The target is uracil-DNA glycosylase from Geobacteraceae, a DNA repair enzyme that removes uracil from DNA; the chain used here may be only one domain of it.

Target sequence: MVCELFVCCRFLNNIMKELPKTAEYIKNKLCYGEYENCVRFRIYKEFGEKHIPFDLHPEDTEEVKKIIQCLRKREQAEK

The binder was a minibinder of 79 residues, which met the target mainly through two helices.

Starting binder sequence: SSKAYLIEEIIDFLERLQKIPPSKTKKLVRIIFKVAKKIFPNLEKFVDKVGEEEIVLFSPSGKRLLRLRRDGFEIIPLN

Folding the sequences together gives this model.
């Protein structure tokens, strides 16, 4: 089973564009396997694709905590 | 050694970034630093007197040495 975000992932398609071998290594580690560990997918699942920061590394677990806190706060304010 | 081929790709990419002012590539260099740390987690870390983390990668061809930090890099040709 592969991550449904895979085809349109901006980290892979934009940032890693000129690093195709490195991108393929990351795909085999995350996107083709336990993609639930990808923090970009975790933001996608809870908030949707539009809320994924462009430059968020898929394994940056520290940064994702700050992002999720901010997004949850914003979502509550909109209700 | 099974991941060593990625070092040449990373160095090739960073050499292309040398043509661009560092102020415009700062975020991308930081992303590449995080990528390299995740791929090569057992690298010997060098902490300078300012406390900055540095990764040292030897190209498998033996032709280049990469010194990579969060905010910069240096590619050193090896004779």
């Amino acid at each position: 089973m592969v991550c449904e975000l895979f085809v349109c992932c901006r980290f892979l398609n934009n940032i890693m564009k000129e690093l195709p071998k490195t991108a393929e290594y990351i795909k085999n580690k995350l996107c083709y396997g336990e993609y639930e560990n990808c923090v970009r997918f975790r933001i996608y699942k809870e908030f949707g694709e539009k809320h994924i920061p462009f430059d968020l590394h898929p394994e940056d677990t520290e940064e994702v905590k700050k992002i999720i806190q901010c997004l949850r706060k914003r979502e509550q304010a909109e209700k | 050694s099974s991941k060593a081929y990625l070092i040449e790709e990373i160095i090739d990419f960073l050499e292309r970034l040398q043509k661009i002012p560092p102020s415009k590539t700062k975020k991308l260099v930081r992303i590449i630093f995080k990528v390299a740390k995740k791929i090569f987690p057992n690298l010997e870390k060098f902490v300078d007197k300012v406390g900055e983390e540095e990764i040292v990668l030897f190209s498998p061809s033996g032709k280049r040495l990469l010194r990579l930090r969060r905010d910069g890099f240096e590619i050193i040709p090896l004779n």

The site on the target combined a greasy helical surface with acidic loops. Leu19, Pro20, Lys21, Thr22 and Tyr25 formed one side, with Glu18 at its edge. Ile15 lay deeper in the helical part, and a loop carrying Asp55, His57, Glu59 and Asp60 formed the other side.

Helix 1 of the starting binder covered the first side. Its Leu6 lay against Lys21, Thr22 and Tyr25, its Glu9 hydrogen-bonded around Lys21 and Thr22, and its Phe13 sat on Glu18 and Leu19. Its Arg16 paired with the target's Glu18. Helix 2 faced the loop, with Lys27 and Lys34 of the binder paired to Asp55 and Asp60 of the target.

Nothing here was measured: the structures were predicted, and the effect of each mutation was inferred from how favorably a model judged the resulting interface. Each variant was compared with the running best, which at first was the starting binder.

### Variant 1: positions 38 and 39

This variant changed lysine 38 to isoleucine and isoleucine 39 to tyrosine, both on helix 2 of the binder. Together they were predicted to be beneficial, and both were carried forward. Lys38 had rested on the target's His57 and Glu59; Ile38 kept those contacts and reached Asp60. Ile39 had touched only Tyr25 of the target, whereas Tyr39 also packed on His57 and hydrogen-bonded to His57 and Glu59. The binder's Lys27 lost its salt bridge with Asp55. A likely reason for the gain is that tyrosine offers both a ring and a polar group, but the pair was not separated here.

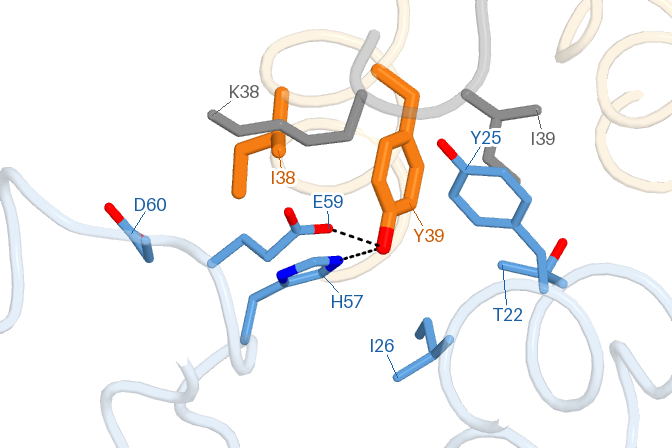
Lysine 38 to isoleucine and isoleucine 39 to tyrosine near the target's Tyr25, His57, Glu59 and Asp60, with the old side chains in gray, the new ones in orange and the target's residues in blue. Throughout, dashed lines are the polar contacts of just the one model drawn; some don't hold up in repeat predictions, and the text doesn't count them.

### Variant 2: positions 3 and 31

Here lysine 3 became methionine on helix 1 and isoleucine 31 became tryptophan on helix 2. The variant was a far poorer predicted binder, so the running best stayed as it was. Met3 still packed on the target's Tyr25, as Lys3 had. Ile31 had touched Ile15 and Asp55; Trp31 spread over Phe11, Ile15, Met16, Leu19 and His57 and hydrogen-bonded to the backbone of Asp55. More contact did not mean a better prediction. Tryptophan's bulk may have strained the fit, though the contacts themselves don't show this.

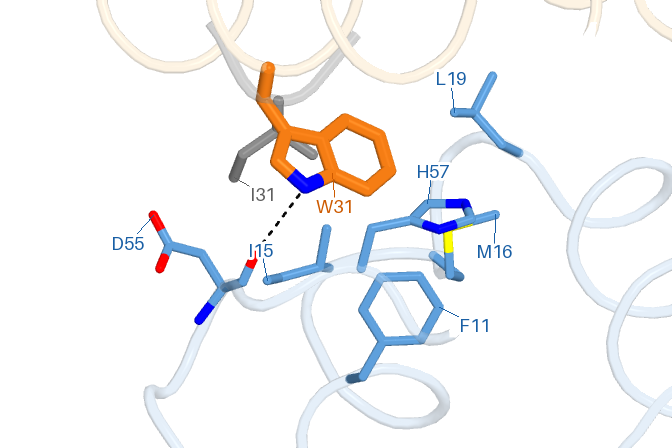
Isoleucine 31 to tryptophan beside the target's Phe11, Ile15, Met16, Leu19, Asp55 and His57.

### Variant 3: positions 39 and 65

Tyrosine 39 went back to isoleucine, and leucine 65, on a strand away from the target, became methionine. The pair underperformed the running best in silico by a plain margin and was not kept. Ile39 held on to the target's Tyr25 but lost His57 and the hydrogen bonds to His57 and Glu59. Position 65 had no steady target contact before or after. The missing polar contacts probably explain the drop, which fits the idea that Tyr39 had been useful in the first variant.

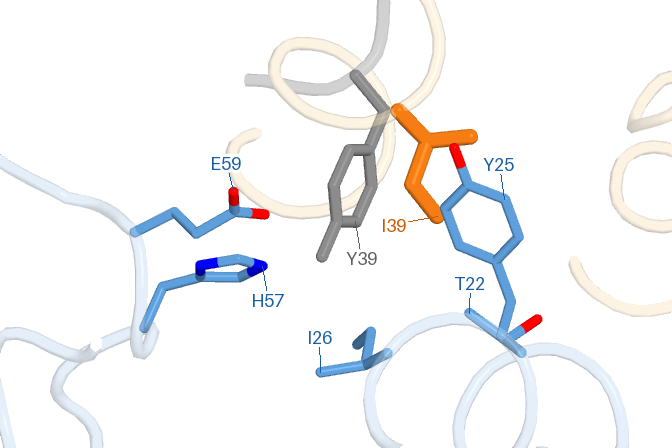
Tyrosine 39 to isoleucine near the target's Tyr25, His57 and Glu59.

### Variant 4: positions 13 and 53

The mutations were phenylalanine 13 to tyrosine, on helix 1, and glutamate 53 to aspartate, in a loop. Together they were predicted to be neutral, and the running best was left unchanged. Tyr13 packed on the target's Glu18 and Leu19 just as Phe13 had, and position 53 made no steady contact with either residue. The likely reason is simple: tyrosine keeps the aromatic ring that covered this spot.

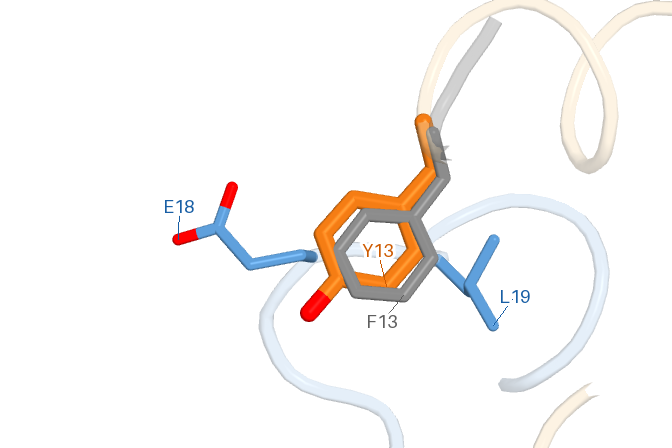
Phenylalanine 13 to tyrosine against the target's Glu18 and Leu19.

### Variant 5: positions 6 and 16

Leucine 6 was changed to phenylalanine and arginine 16 to glutamine, both on helix 1. The variant was predicted to be strongly deleterious and was dropped. Leu6 had packed on the target's Lys21, Thr22 and Tyr25, while Arg16 had formed a salt bridge with Glu18. With both changed, the model no longer placed the binder with any confidence, so the new contacts can't be read. Glutamine has no charge to pair with Glu18, which may have contributed, but the two mutations can't be told apart.

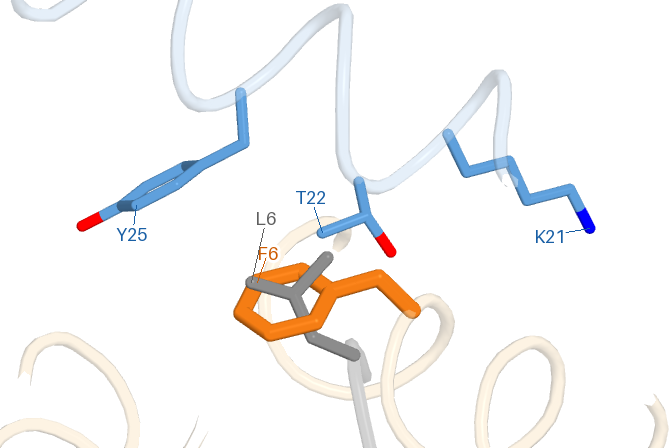
Leucine 6 to phenylalanine at the target's Lys21, Thr22 and Tyr25.

### Variant 6: positions 10 and 13

Isoleucine 10 became lysine and phenylalanine 13 became methionine, again on helix 1. This was a much poorer predicted binder, and neither mutation was adopted. Ile10 had only grazed the target's Leu19, and Phe13 had packed on Glu18 and Leu19. The predicted placement of the variant was too uncertain to describe its contacts. A charged lysine next to greasy Leu19 is a plausible cause, but losing the ring at position 13 could also have mattered.

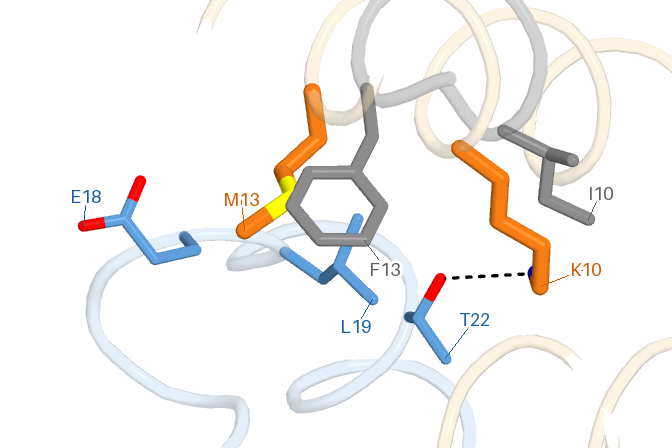
Isoleucine 10 to lysine and phenylalanine 13 to methionine near the target's Glu18, Leu19 and Thr22.

### Variant 7: positions 10 and 39

This time isoleucine 10 was changed to tyrosine and tyrosine 39 to leucine. The combination was predicted to bind far more weakly, leaving the running best in place. Tyr10 packed more firmly on the target's Leu19 than Ile10 had. Leu39 kept Tyr25 but gave up His57 and the hydrogen bonds to His57 and Glu59. Leucine, like isoleucine, can't replace tyrosine's polar contacts, which probably accounts for at least part of the loss.

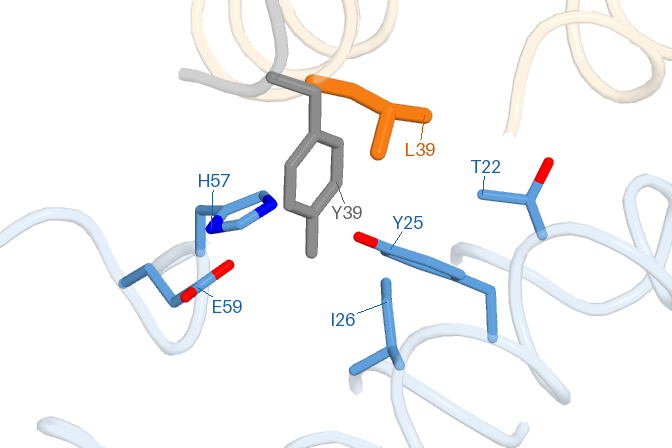
Tyrosine 39 to leucine near the target's Tyr25, His57 and Glu59.

### Variant 8: positions 6 and 34

Leucine 6 was cut down to alanine on helix 1, and lysine 34 was changed to glutamate on helix 2. In silico, the variant fell far behind the running best and was discarded. Ala6 touched only Thr22 of the target, with a hydrogen bond from its own backbone, so the packing on Lys21 and Tyr25 was gone. Lys34 had formed a salt bridge with Asp60; Glu34 rested on His57 instead. The binder's Lys27 regained its salt bridge with Asp55, evidently without making up the difference. Lost packing and a reversed charge near an acidic loop are both reasonable suspects.

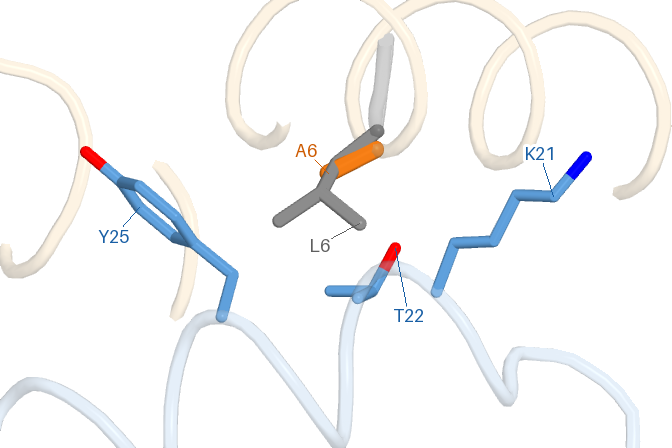
Leucine 6 to alanine at the target's Lys21, Thr22 and Tyr25, with the old binder laid onto the new pose.

### Variant 9: positions 39 and 43

Tyrosine 39 was again changed to isoleucine, now alongside leucine 43 to isoleucine in a loop. The result was predicted to be very harmful, and the running best stood. Ile39 kept only Tyr25 of the target, losing His57 and the hydrogen bonds to His57 and Glu59. Position 43 had no steady target contact in either form. The loss at position 39 resembled that in the third variant, yet the predicted penalty was larger; the contacts don't explain the difference.

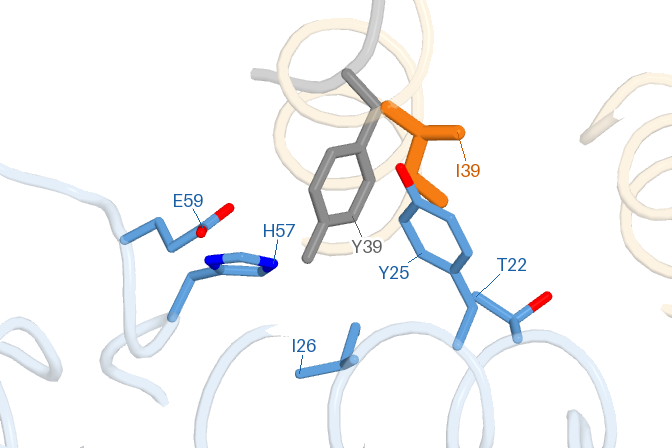
Tyrosine 39 to isoleucine near the target's Tyr25, His57 and Glu59, from the variant that also changed leucine 43.

### Variant 10: positions 9 and 35

The mutations were glutamate 9 to glutamine on helix 1 and valine 35 to threonine on helix 2. As a pair they were predicted to be harmless but no improvement, so neither was carried forward. Gln9 still packed on the target's Leu19, Pro20 and Lys21 and hydrogen-bonded to the backbone of Lys21, though it lost its hydrogen bonds to Thr22. Thr35 packed on His57 as Val35 had. Glutamine is uncharged but still polar, which may be why the change was tolerated.

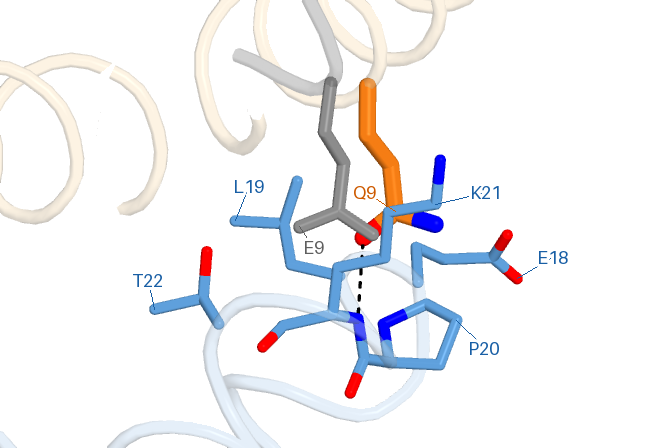
Glutamate 9 to glutamine around the target's Leu19, Pro20, Lys21 and Thr22.

### Variant 11: positions 13 and 38

Phenylalanine 13 became leucine, and isoleucine 38 became arginine. The variant was a far poorer predicted binder, and the running best did not change. Leu13 still packed on the target's Glu18 and Leu19. Arg38 formed a salt bridge with Glu59 but lost the packing on His57 and Asp60, and the neighboring Tyr39 lost its hydrogen bond to His57. The new charge pair probably didn't repay the lost contacts, although the change at position 13 may have played a part.

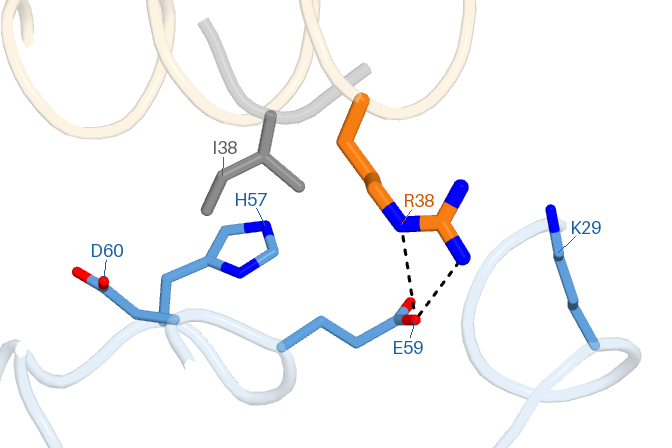
Isoleucine 38 to arginine near the target's His57, Glu59 and Asp60.

### Variant 12: positions 3 and 10

Two residues on helix 1 were changed to arginine: lysine 3 and isoleucine 10. Together they were predicted to be severely deleterious and were set aside. Lys3 had packed on the target's Tyr25, and Ile10 had lightly touched Leu19. The variant had no reliably predicted placement, so its contacts can't be compared. Since the change at position 3 kept the positive charge, the new charge near Leu19 is the more likely cause, though this remains an inference.

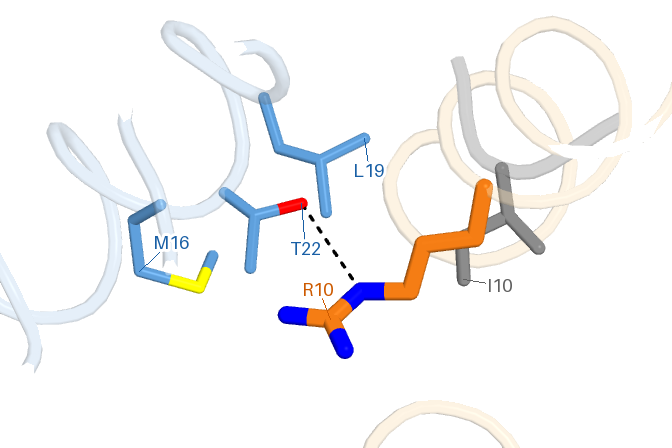
Isoleucine 10 to arginine near the target's Met16, Leu19 and Thr22.

### Variant 13: positions 6 and 31

Leucine 6 was changed to phenylalanine, and isoleucine 31 to histidine. This pair was predicted to bind much more weakly and was not kept. Phe6 touched the same target residues as Leu6: Lys21, Thr22 and Tyr25. His31 kept Ile15 but lost Asp55, and the binder's Tyr39 lost its hydrogen bond to His57. Histidine is more polar than isoleucine and may suit greasy Ile15 less well, but the contacts don't account for so large a drop.

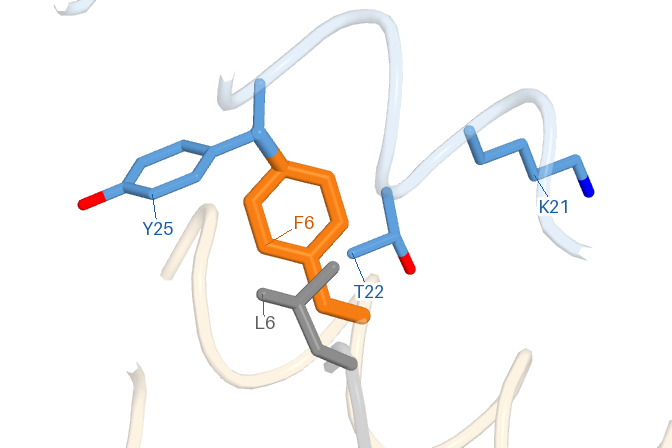
Leucine 6 to phenylalanine at the target's Lys21, Thr22 and Tyr25, from the variant that also changed isoleucine 31.

### Variant 14: positions 3 and 5

Near the start of helix 1, lysine 3 was changed to proline and tyrosine 5 to aspartate. The variant underperformed badly in silico, and the running best was retained. Pro3 still packed on the target's Tyr25, but Asp5 hardly reached Lys21, where Tyr5 had packed. Aspartate is much smaller than tyrosine, which explains the lost contact. Proline often disturbs helices, so it too may have done harm.

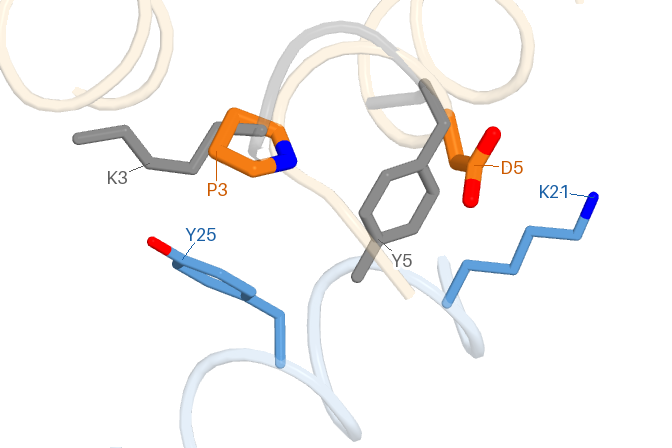
Lysine 3 to proline and tyrosine 5 to aspartate near the target's Lys21 and Tyr25.

### Variant 15: positions 9 and 16

Glutamate 9 became isoleucine and arginine 16 became asparagine, both on helix 1. The outcome was predicted to be highly damaging, and both mutations were rejected. Glu9 had packed on the target's Leu19, Pro20 and Lys21 and hydrogen-bonded to Lys21 and Thr22; Arg16 had paired with Glu18. The model gave no trustworthy placement for the variant. Isoleucine's side chain can't hydrogen-bond and asparagine carries no charge, so either change could have cost the interface an anchor.

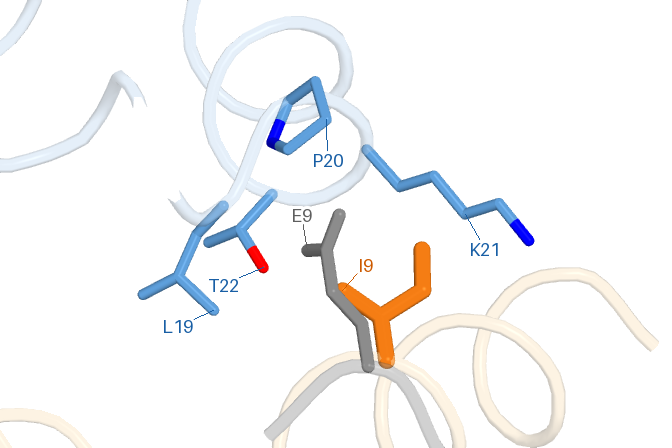
Glutamate 9 to isoleucine near the target's Leu19, Pro20, Lys21 and Thr22, with the variant laid onto the earlier design's pose.

### Variant 16: positions 6 and 32

Leucine 6 to phenylalanine was combined with isoleucine 32 to leucine on helix 2. The variant was predicted to be a far weaker binder, so the running best carried on. Phe6 again covered the target's Lys21, Thr22 and Tyr25. Leu32 only brushed Leu19, where Ile32 had packed. That loss looks too small to explain the outcome. Phenylalanine's larger ring may fit poorly at position 6, but the listed contacts don't show how.

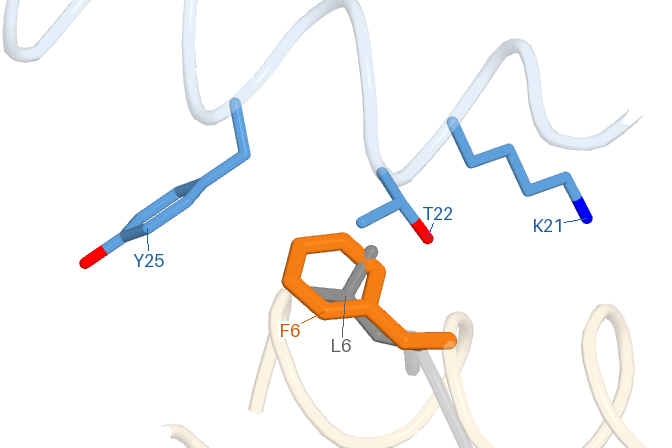
Leucine 6 to phenylalanine at the target's Lys21, Thr22 and Tyr25, from the variant that also changed isoleucine 32.

### Variant 17: positions 39 and 43

Tyrosine 39 was changed to isoleucine once more, with leucine 43 to alanine in the loop. The pair was predicted to be strongly harmful and was abandoned. Tyr39 had packed on the target's Tyr25 and His57 and hydrogen-bonded to His57 and Glu59, but the variant's own placement was too unsure to show what replaced this. Leu43 had made no steady target contact, so shrinking it may have harmed the binder's own fold instead.

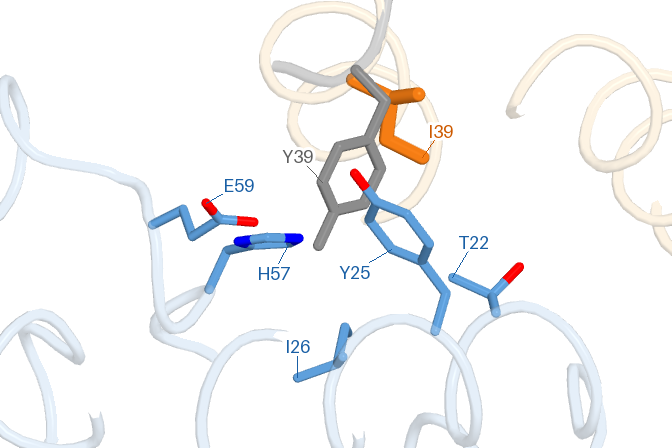
Tyrosine 39 to isoleucine near the target's Tyr25, His57 and Glu59, with the variant laid onto the earlier design's pose.

### Variant 18: positions 10 and 35

Isoleucine 10 was changed to phenylalanine on helix 1, and valine 35 to threonine on helix 2. Together they outperformed the running best in silico, and both were carried forward. Phe10 made only light contact with the target's Leu19 and Thr22, and Thr35 packed on His57 as Val35 had. Elsewhere, the binder's Arg30 gained a salt bridge with Asp55, and Ile31 reached Phe11. That new charge pair may have helped, but the contacts don't show which mutation deserves the credit.

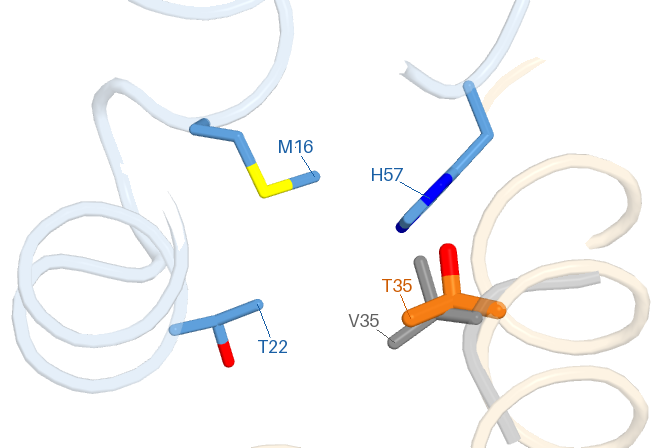
Valine 35 to threonine near the target's His57.

### Variant 19: positions 5 and 9

Tyrosine 5 became phenylalanine and glutamate 9 became isoleucine, both on helix 1. The variant was a far poorer predicted binder than the running best, which therefore stayed as it was. Tyr5 had packed on the target's Lys21, and Glu9 had both packed and hydrogen-bonded around Lys21 and Thr22. No dependable placement was predicted for the variant. The likelier culprit is isoleucine 9, whose side chain can't form those hydrogen bonds, but phenylalanine 5 can't be cleared.

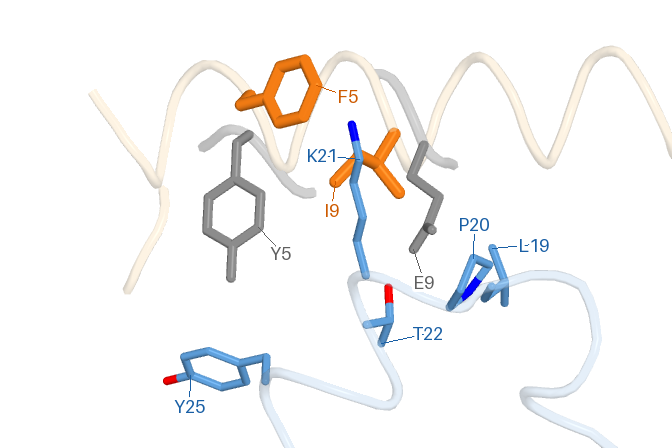
Tyrosine 5 to phenylalanine and glutamate 9 to isoleucine near the target's Lys21, Thr22 and Tyr25, with the variant laid onto the earlier design's pose.

### The final design

The best design overall was the running best after variant 18. It differed from the starting binder by phenylalanine 10, threonine 35, isoleucine 38 and tyrosine 39, and was a far better predicted binder than the start.

Final binder sequence: SSKAYLIEEFIDFLERLQKIPPSKTKKLVRIIFKTAKIYFPNLEKFVDKVGEEEIVLFSPSGKRLLRLRRDGFEIIPLN

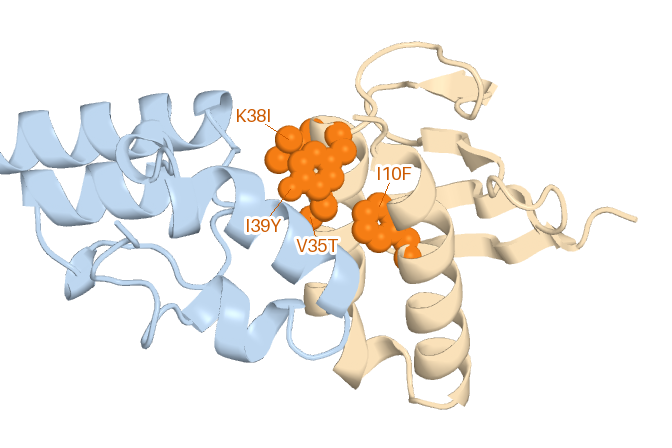
The whole final complex, with the target in pale blue, the binder in pale orange and the side chains that differ from the start shown as orange spheres.

### What this target wants from a binder

The clearest lesson comes from position 39 of the binder, facing the target's Tyr25, His57 and Glu59. The predictions favored tyrosine, which combines a ring with hydrogen bonding. Every variant that replaced it with isoleucine or leucine did worse, even when its partner made no steady target contact. Next to it, isoleucine 38 suited His57, Glu59 and Asp60, and arginine looked unfavorable there, though it was tested only with another mutation.

On helix 1, the predictions favored leucine at position 6, against Lys21, Thr22 and Tyr25. Phenylalanine and alanine both appeared in much poorer variants, always with a partner. Position 9 seemed to need a polar side chain for Lys21 and Thr22: glutamine was tolerated, while both variants with isoleucine failed in prediction. At position 13, an aromatic ring over Glu18 and Leu19 was a safe choice. Position 10 is best kept uncharged, since both variants with a positive charge there lost a confident placement; phenylalanine was acceptable.

The target's acidic residues favored positive partners. Arginine 16 opposite Glu18 and lysine 34 opposite Asp60 are worth keeping, although their replacements were never tested alone. Asp55 was served by lysine 27 in the start and by arginine 30 in the final design. At position 31, isoleucine was favored over tryptophan and histidine, again with the doubt that comes from paired mutations.

Finally, added contact was no guarantee of a better prediction, as tryptophan 31 showed. The predictions favor a binder that keeps its greasy residues at a fitting size, places polar groups where the target can meet them, and sets positive charges against the acidic residues rather than beside Leu19.